Shaping a minibinder for a fungal Arf GTPase activating protein

The target is an Arf GTPase activating protein from a fungus of uncertain classification, and this sequence may be just one domain of it: MSTRFQRTADKSLNQKHAKILKTCLDRLENKYCADCKKKDPRWASWNLGIFVCITCSGTHRSMGTHISRVKSVDLDTWTPEQVENMVLWGNTKANLYWEANLENKRPPER

The site is built mostly from helices and neighbouring loops. Against it we have a 90-residue minibinder, which starts as: KKKKKKKKKQRKKAIKQFKKFAKKFKKVFKKIIKKKRKVKKKKRKKAKKDPEKLLKLFAAEEEAEDQLIAARRLFRRFQRQFFKKLLKLA

Structure prediction before any mutation:
């Protein structure tokens, strides 16, 4: 009984979060894995702000949580902060931010 | 003067952490490349013998390529975070 209220509140919040994440995945930029470009990613790195396929999520997990913190859009419970971060970023903005400069850094640095 | 000493200690710690994670990335890259080579070798052996097994080997090769792509992008993102941290501590 002591956890019934918490379980009911958690279900409502989880349903809201699932709807928000579904809306994010409907955006064209998020329809393809941020890493390998496979269609319909169902996993996310919430600290990097990207949606990735299950194969790429496995590689993220093997690197450790200091580098990437992955969750399933479908199977895991999300905090409001984690969901907000996915709304704020997305694959295009996150990849531009995280991978800028390193691809074009050929001139000698001072 | 106090800030200089604190920043020097934090910079040393950041370099140590970077070396540790770079080692981990190198191990993961090695494993994926080895897997990709094994699948490619099996594909050559089975090219005409078993179409179903050949299809599974194509899928395994694609999976290994995707894993390599993810690892490369993760390492690039990690390097950017590290360089930004070092510039802040310079």
């Amino acid at each position: 009984m002591s956890t019934r209220f918490q379980r009911t509140a958690d279900k409502s919040l989880n349903q809201k979060h699932a709807k928000i994440l579904k809306t994010c995945l409907d955006r064209l930029e998020n329809k393809y894995c941020a890493d390998c470009k496979k269609k319909d990613p169902r996993w996310a790195s919430w600290n990097l702000g990207i949606f990735v396929c299950i194969t790429c999520s496995g590689t993220h997990r093997s690197m450790g949580t200091h580098i990437s913190r992955v969750k399933s859009v479908d199977l895991d419970t999300w905090t409001p902060e984690q969901v907000e971060n996915m709304v704020l970023w997305g694959n295009t903005k996150a990849n531009l931010y995280w991978e800028a400069n390193l691809e074009n850094k050929r001139p000698p640095e001072r | 003067k106090k800030k200089k000493k604190k920043k020097k200690k934090q910079r040393k710690k950041a370099i140590k952490q970077f070396k540790k994670f770079a080692k981990k990335f190198k191990k993961v890259f090695k494993k994926i490349i080895k897997k990709k080579r094994k699948v490619k070798k099996k594909k050559r052996k089975k090219a005409k013998k078993d179409p179903e097994k050949l299809l599974k080997l194509f899928a395994a090769e694609e999976e290994a390529e995707d894993q390599l792509i993810a690892a490369r992008r993760l390492f690039r993102r990690f390097q950017r975070q590290f360089f930004k941290k070092l510039l802040k501590l310079a």

All the structures and outcomes here are computed predictions, and none comes from an experiment.

At the outset, the binder's first helix lays F21, K24, F25 and V28 against a patch formed by target M63, H66 and I67. Its second helix runs from target K38, past T59 and the acidic pair D35 and E99, to Y97, W98 and L102. Every swap is in the binder, and each design is made from, and compared with, the best design so far.

Design 1. After F21I, L74I and R80E, the binder is predicted to bind far more loosely. Binder F21 rested on target H66 and I67, L74 on target T59 and H60, and R80 hydrogen-bonded to the target backbone at Y97 and A100. Glutamate cannot donate those bonds, which may contribute, but there is no reliable pose and the three swaps cannot be separated.

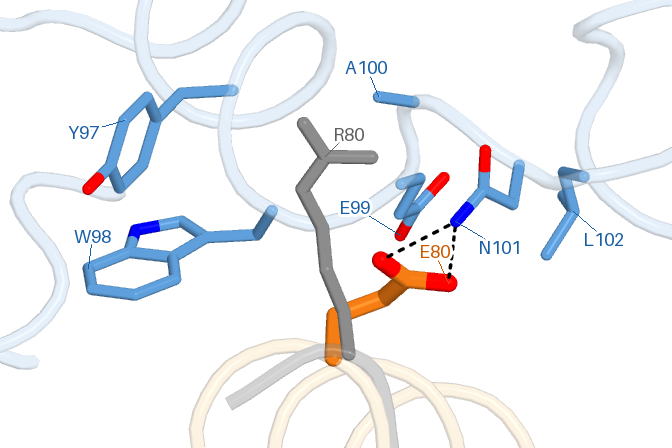
R80E beside target Y97, W98, A100 and L102, with the old side chain gray, the new one orange and the target's residues blue. Only one of the repeated predictions is pictured each time, with dashes for its possible hydrogen bonds; the description keeps to bonds found in a majority of the models.

Design 2. The prediction for V28F, E62D and A70W is a large loss of binding. Binder A70 nestled against target D35, C56 and T59, where tryptophan probably has no room. The swaps also enlarge the side chain on target M63 and shorten the one pairing with target K38. With the binder's placement uncertain, any of them could matter.

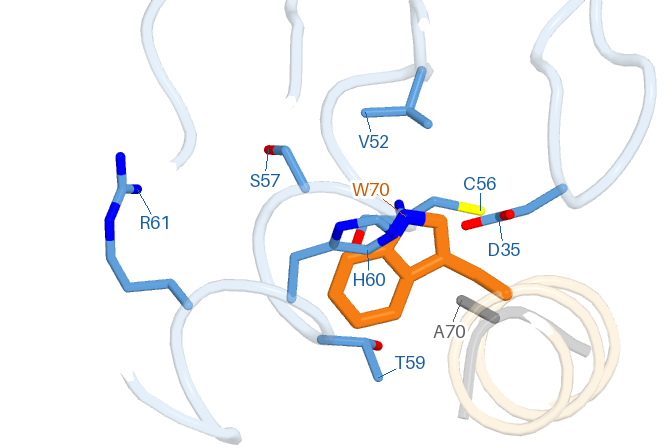
A70W, laid onto the earlier design's pose, among target D35, C56, T59 and H60.

Design 3. Carrying F83L, the binder is expected to roughly match the best design so far. Neither side chain holds a steady contact with the target. The distant salt bridge from binder E62 to target K38 disappears without evident cost, and the swap is not kept.

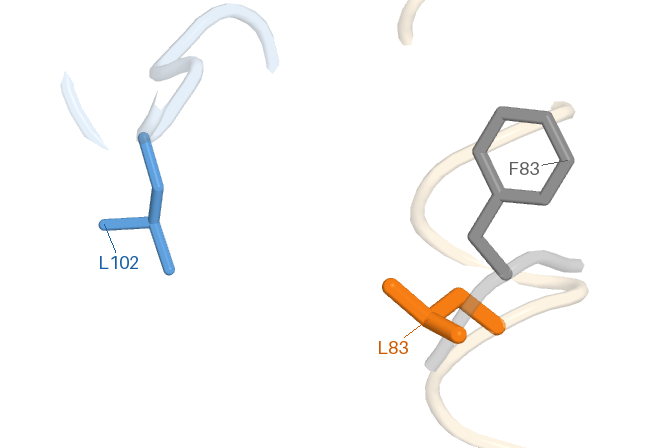
F83L near target L102.

Design 4. With K24L, R76W and Q79A, predicted binding is diminished. Binder L24 still touches target M63 but loses lysine's hydrogen bond to its backbone. Binder W76 leaves target L102, reaches R106 and P107, and bonds to the backbone of target E99, while position 79 has no lasting contact either way. The lost contacts may outweigh the new ones, though no single swap can be blamed.

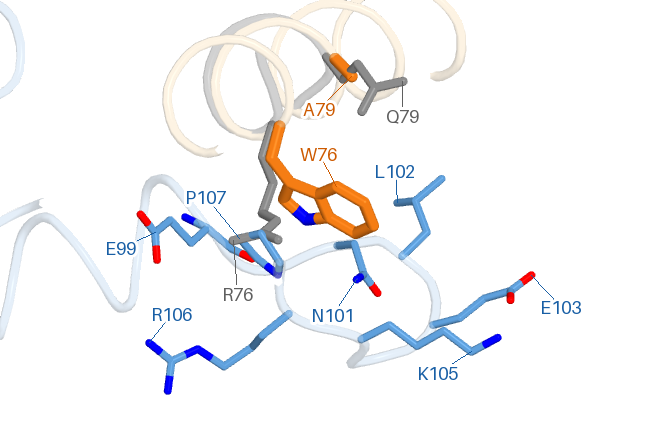
R76W and Q79A with target E99, L102, R106 and P107.

Design 5. F21Q, D66Y and R80L: modelled binding deteriorates sharply, and no dependable pose emerges. Together these remove the ring on target H66 and I67, the charge paired with target K38, and the donor to the backbone of target Y97 and A100. Disturbing both ends of the interface at once is probably too much.

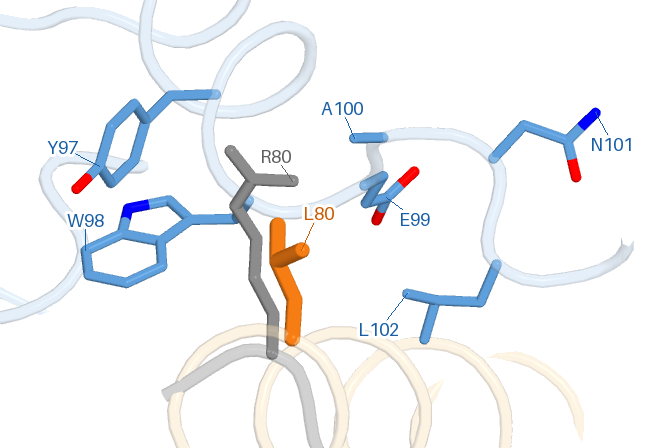
R80L beside target Y97, W98, A100 and L102.

Design 6. After F21Y, F25I and F83W, the binder is predicted to bind far more tightly. Binder Y21 keeps target H66 but releases I67, binder I25 retains target M63 and I67, and W83 now reaches target L102. Nearby, binder V28 picks up target S62 while K24 loses its hold on target M63. The larger ring at 83 or a better-seated first helix could explain the gain. All three swaps are carried forward.

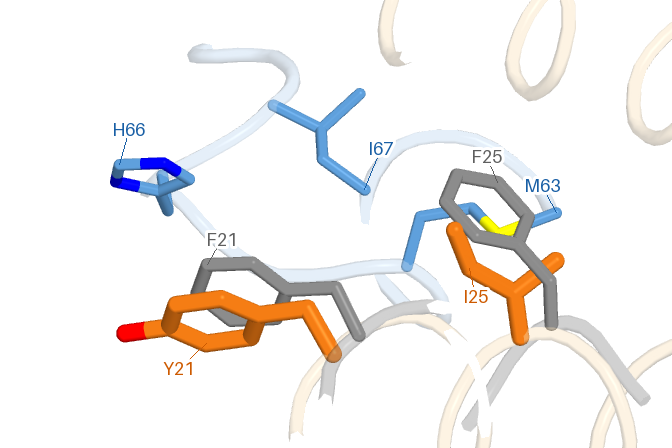
F25I and F21Y with target M63, H66 and I67.

Design 7. For V28H, R76V and R80Q, the computed result is a large loss. Binder V28 lay on target S62 and M63, R76 on target E99, and R80 on target W98 with a bond to the Y97 backbone. The variant cannot be placed reliably, but a polar ring beside methionine and less positive charge near target E99 are plausible costs.

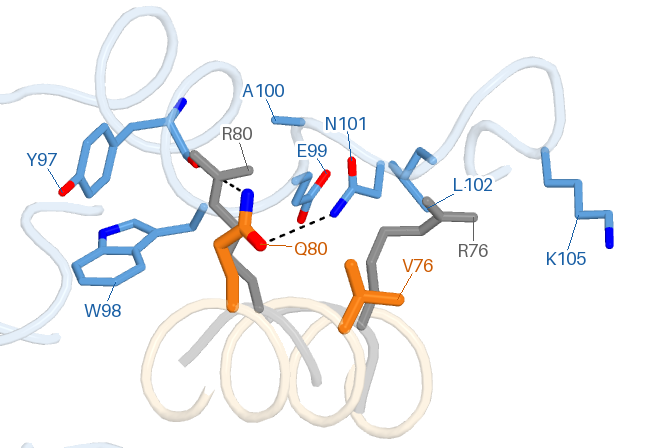
R80Q and R76V with target Y97, W98, E99 and L102.

Design 8. With K84L alone, the binder is expected to outperform the best design so far. Leucine gives up a hydrogen bond to target Y97 but stays against that residue, suggesting that a nonpolar neighbour suits the ring better than a charged one. Binder R73 also trades its salt bridge with target D35 for a bond to that residue's backbone. K84L is kept.

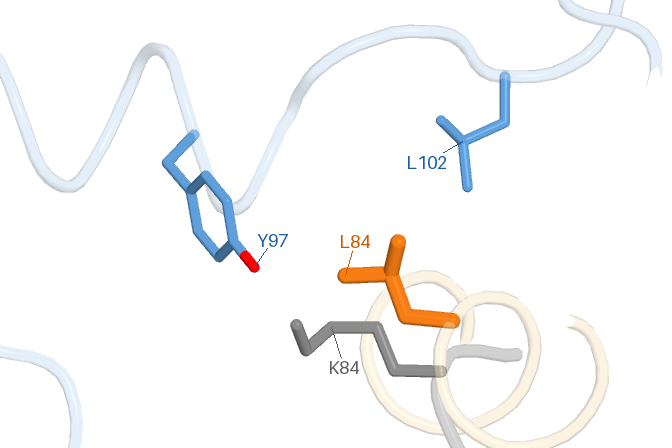
K84L beside target Y97 and L102.

Design 9. In the presence of K24V, A70L and F78N, predicted binding is greatly diminished. Binder K24 only grazed the target, whereas F78 covered target I67 and A70 sat against target D35, C56 and T59. There is no trustworthy pose, but crowding at 70 would fit both this result and design 2. Losing the ring at 78 may also hurt.

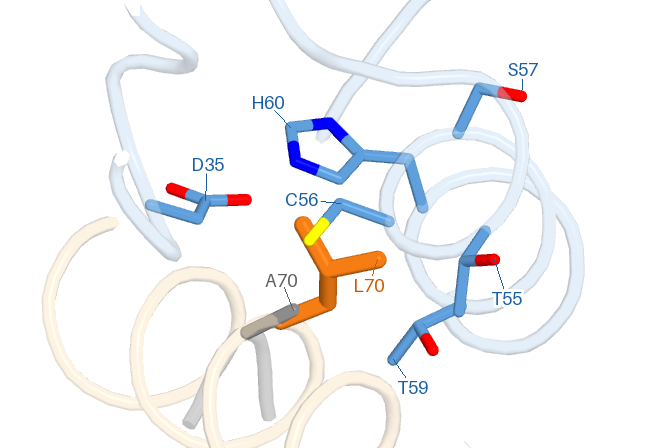
A70L, laid onto the earlier design's pose, among target D35, C56 and T59.

Design 10. Q67L, L74T and L87W: modelled binding falls far below that of the best design so far. Binder L74 spanned target T59, H60 and M63, while the smaller threonine packs only against M63 and hydrogen-bonds to H60. Binder L67 gains target T55, but position 87 leaves target P107 and merely brushes K105, and binder E62 loses its salt bridge to target K38. Thinner hydrophobic packing at the centre is a likely contributor.

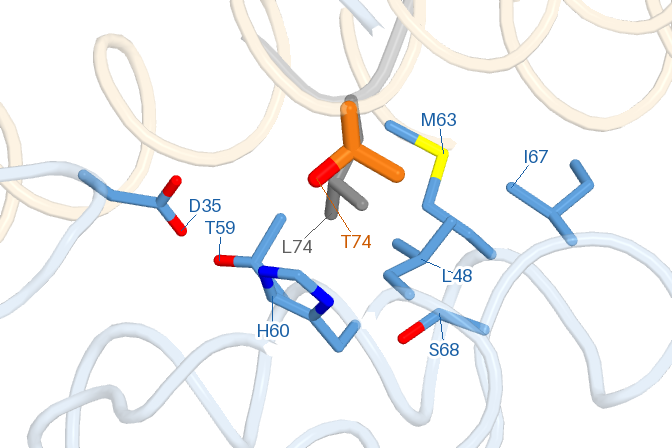
L74T with target T59, H60, M63 and I67.

Design 11. After D66F, Q67L and R73L, the binder is predicted to bind far more loosely. Binder D66 paired with target K38, while R73 paired with target E99 and bonded to the backbone of A34 and D35. Hydrophobic side chains can do neither job, which may be why no convincing complex forms.

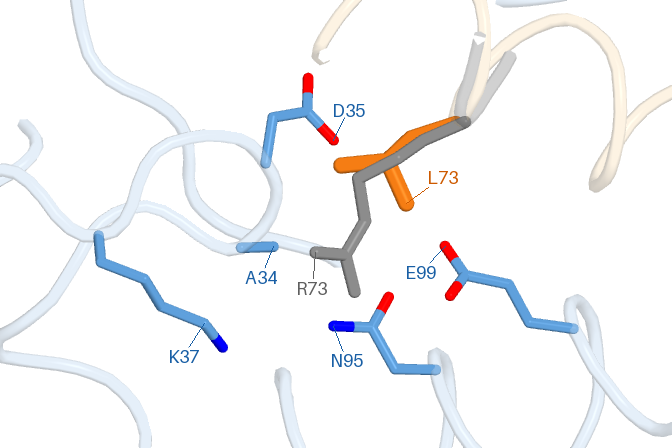
R73L, laid onto the earlier design's pose, near target A34, D35, K37 and E99.

Design 12. The prediction for Y21F, R80N and W83E is essentially no change. Binder F21 still meets target H66, and E83 keeps target L102 but loses P107. Binder N80 bonds to the backbone of target W98 and A100 instead of Y97, and binder L84 slips off target Y97. Gains and losses may cancel, and these swaps are not adopted.

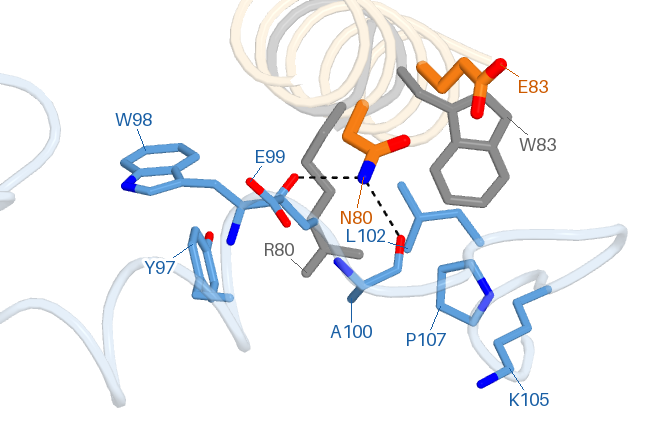
R80N and W83E with target W98, A100, L102 and P107.

Design 13. Carrying I15R, the binder is expected to bind about as well as the best design so far. This first-helix position makes no persistent target contact as either residue, which fits the flat result. The best design so far is unchanged.

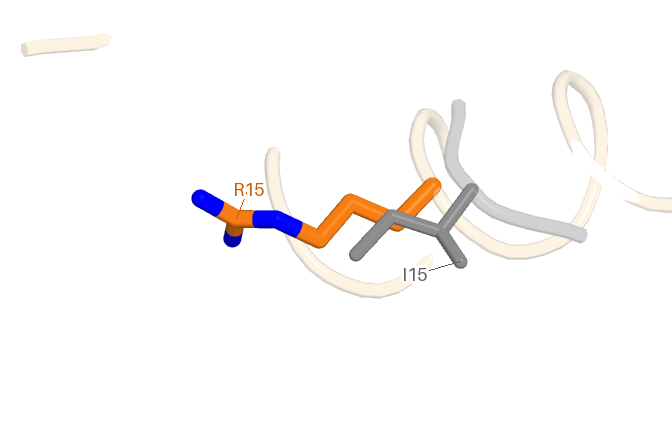
I15R, with no target residue close enough to draw.

Design 14. With K24S, I25L and F78Q, predicted binding is much weaker. Binder K24 was marginal, but I25 lay on target M63 and I67, and binder F78 also covered I67. Reshaping one hydrophobic contact and making the other polar may loosen this patch, although the pose is too uncertain to tell.

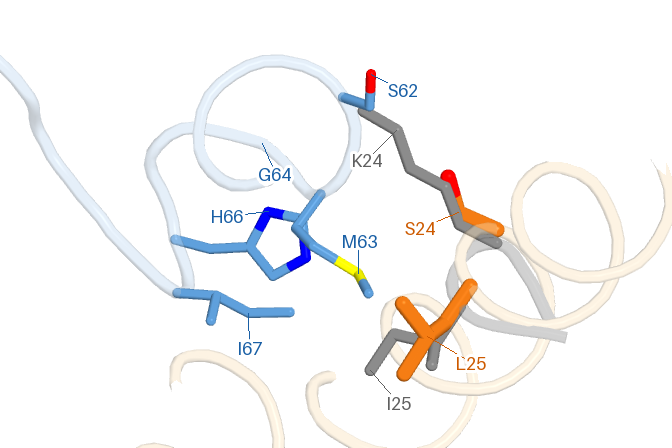
I25L and K24S, laid onto the earlier design's pose, by target M63, H66 and I67.

Design 15. K1S, I15R and R80N: modelled binding improves over the best design so far. Binder positions 1 and 15 make no steady target contact. Binder N80 replaces arginine's bond to the target Y97 backbone with bonds to the backbone of W98 and A100, and rests on target W98 and L102. That is a tempting explanation, but R80N is never tested alone, and with different partners in design 12 it brings no net gain. All three swaps are kept.

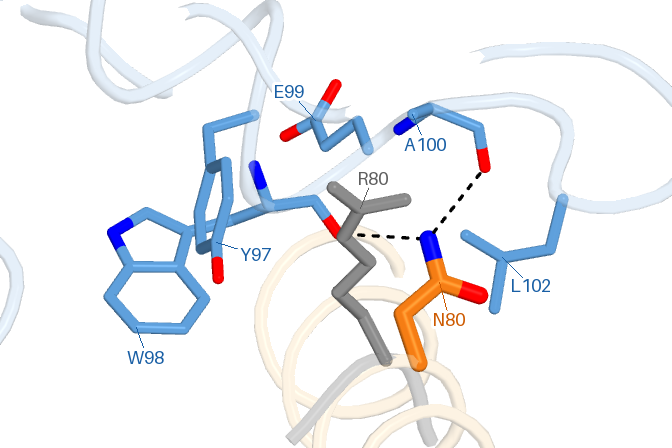
R80N with target Y97, W98, A100 and L102.

Design 16. After R76K, W83L and L87M, the binder is predicted to bind as before. Binder K76 stays on target E99 without arginine's backbone bond, L83 keeps target L102, and M87 gains target K105. This edge of the interface seems tolerant, and the swaps are not retained.

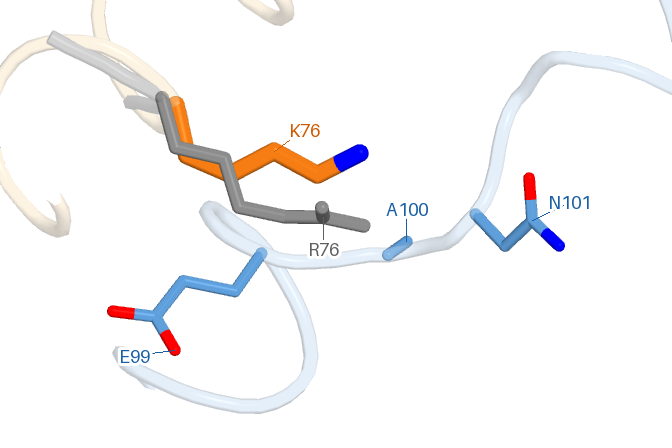
R76K beside target E99, A100 and N101.

The best overall is design 15, which carries K1S, I15R, F21Y, F25I, R80N, F83W and K84L. It has a confidently modelled interface and is predicted to bind far better than the start. Its sequence is: SKKKKKKKKQRKKARKQFKKYAKKIKKVFKKIIKKKRKVKKKKRKKAKKDPEKLLKLFAAEEEAEDQLIAARRLFRRFQNQFWLKLLKLA

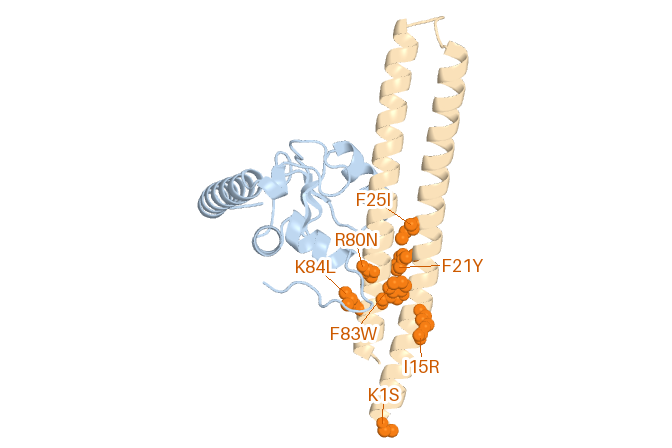
The final complex, with the target pale blue, the binder pale orange and the side chains that differ from the start as orange spheres.

For this target, the predictions favor a charged centre with hydrophobic packing on either side. Binder R73 and R77 engage target D35 and E99, while acidic residues at binder 62 and 66 pair with target K38. Alongside them, a small residue at 70 and leucine at 74 fit against the target helix bearing T59. The case for binder R77 rests on its contacts alone, since it is never swapped.

On one side, the predictions favor an aromatic at binder 21 for target H66, and hydrophobic residues at 25, 28 and 78 for target M63 and I67. On the other, they favor leucine at binder 84 against target Y97, the only gain traced to a single swap. They also favor a hydrogen-bond donor such as asparagine at binder 80 for the target backbone, and tryptophan or leucine at 83 for target L102. They argue against bulk at binder 70, polar residues at 74 or 78, and hydrophobic replacements for the charges at 66 and 73, though each of these warnings comes from designs with several swaps at once.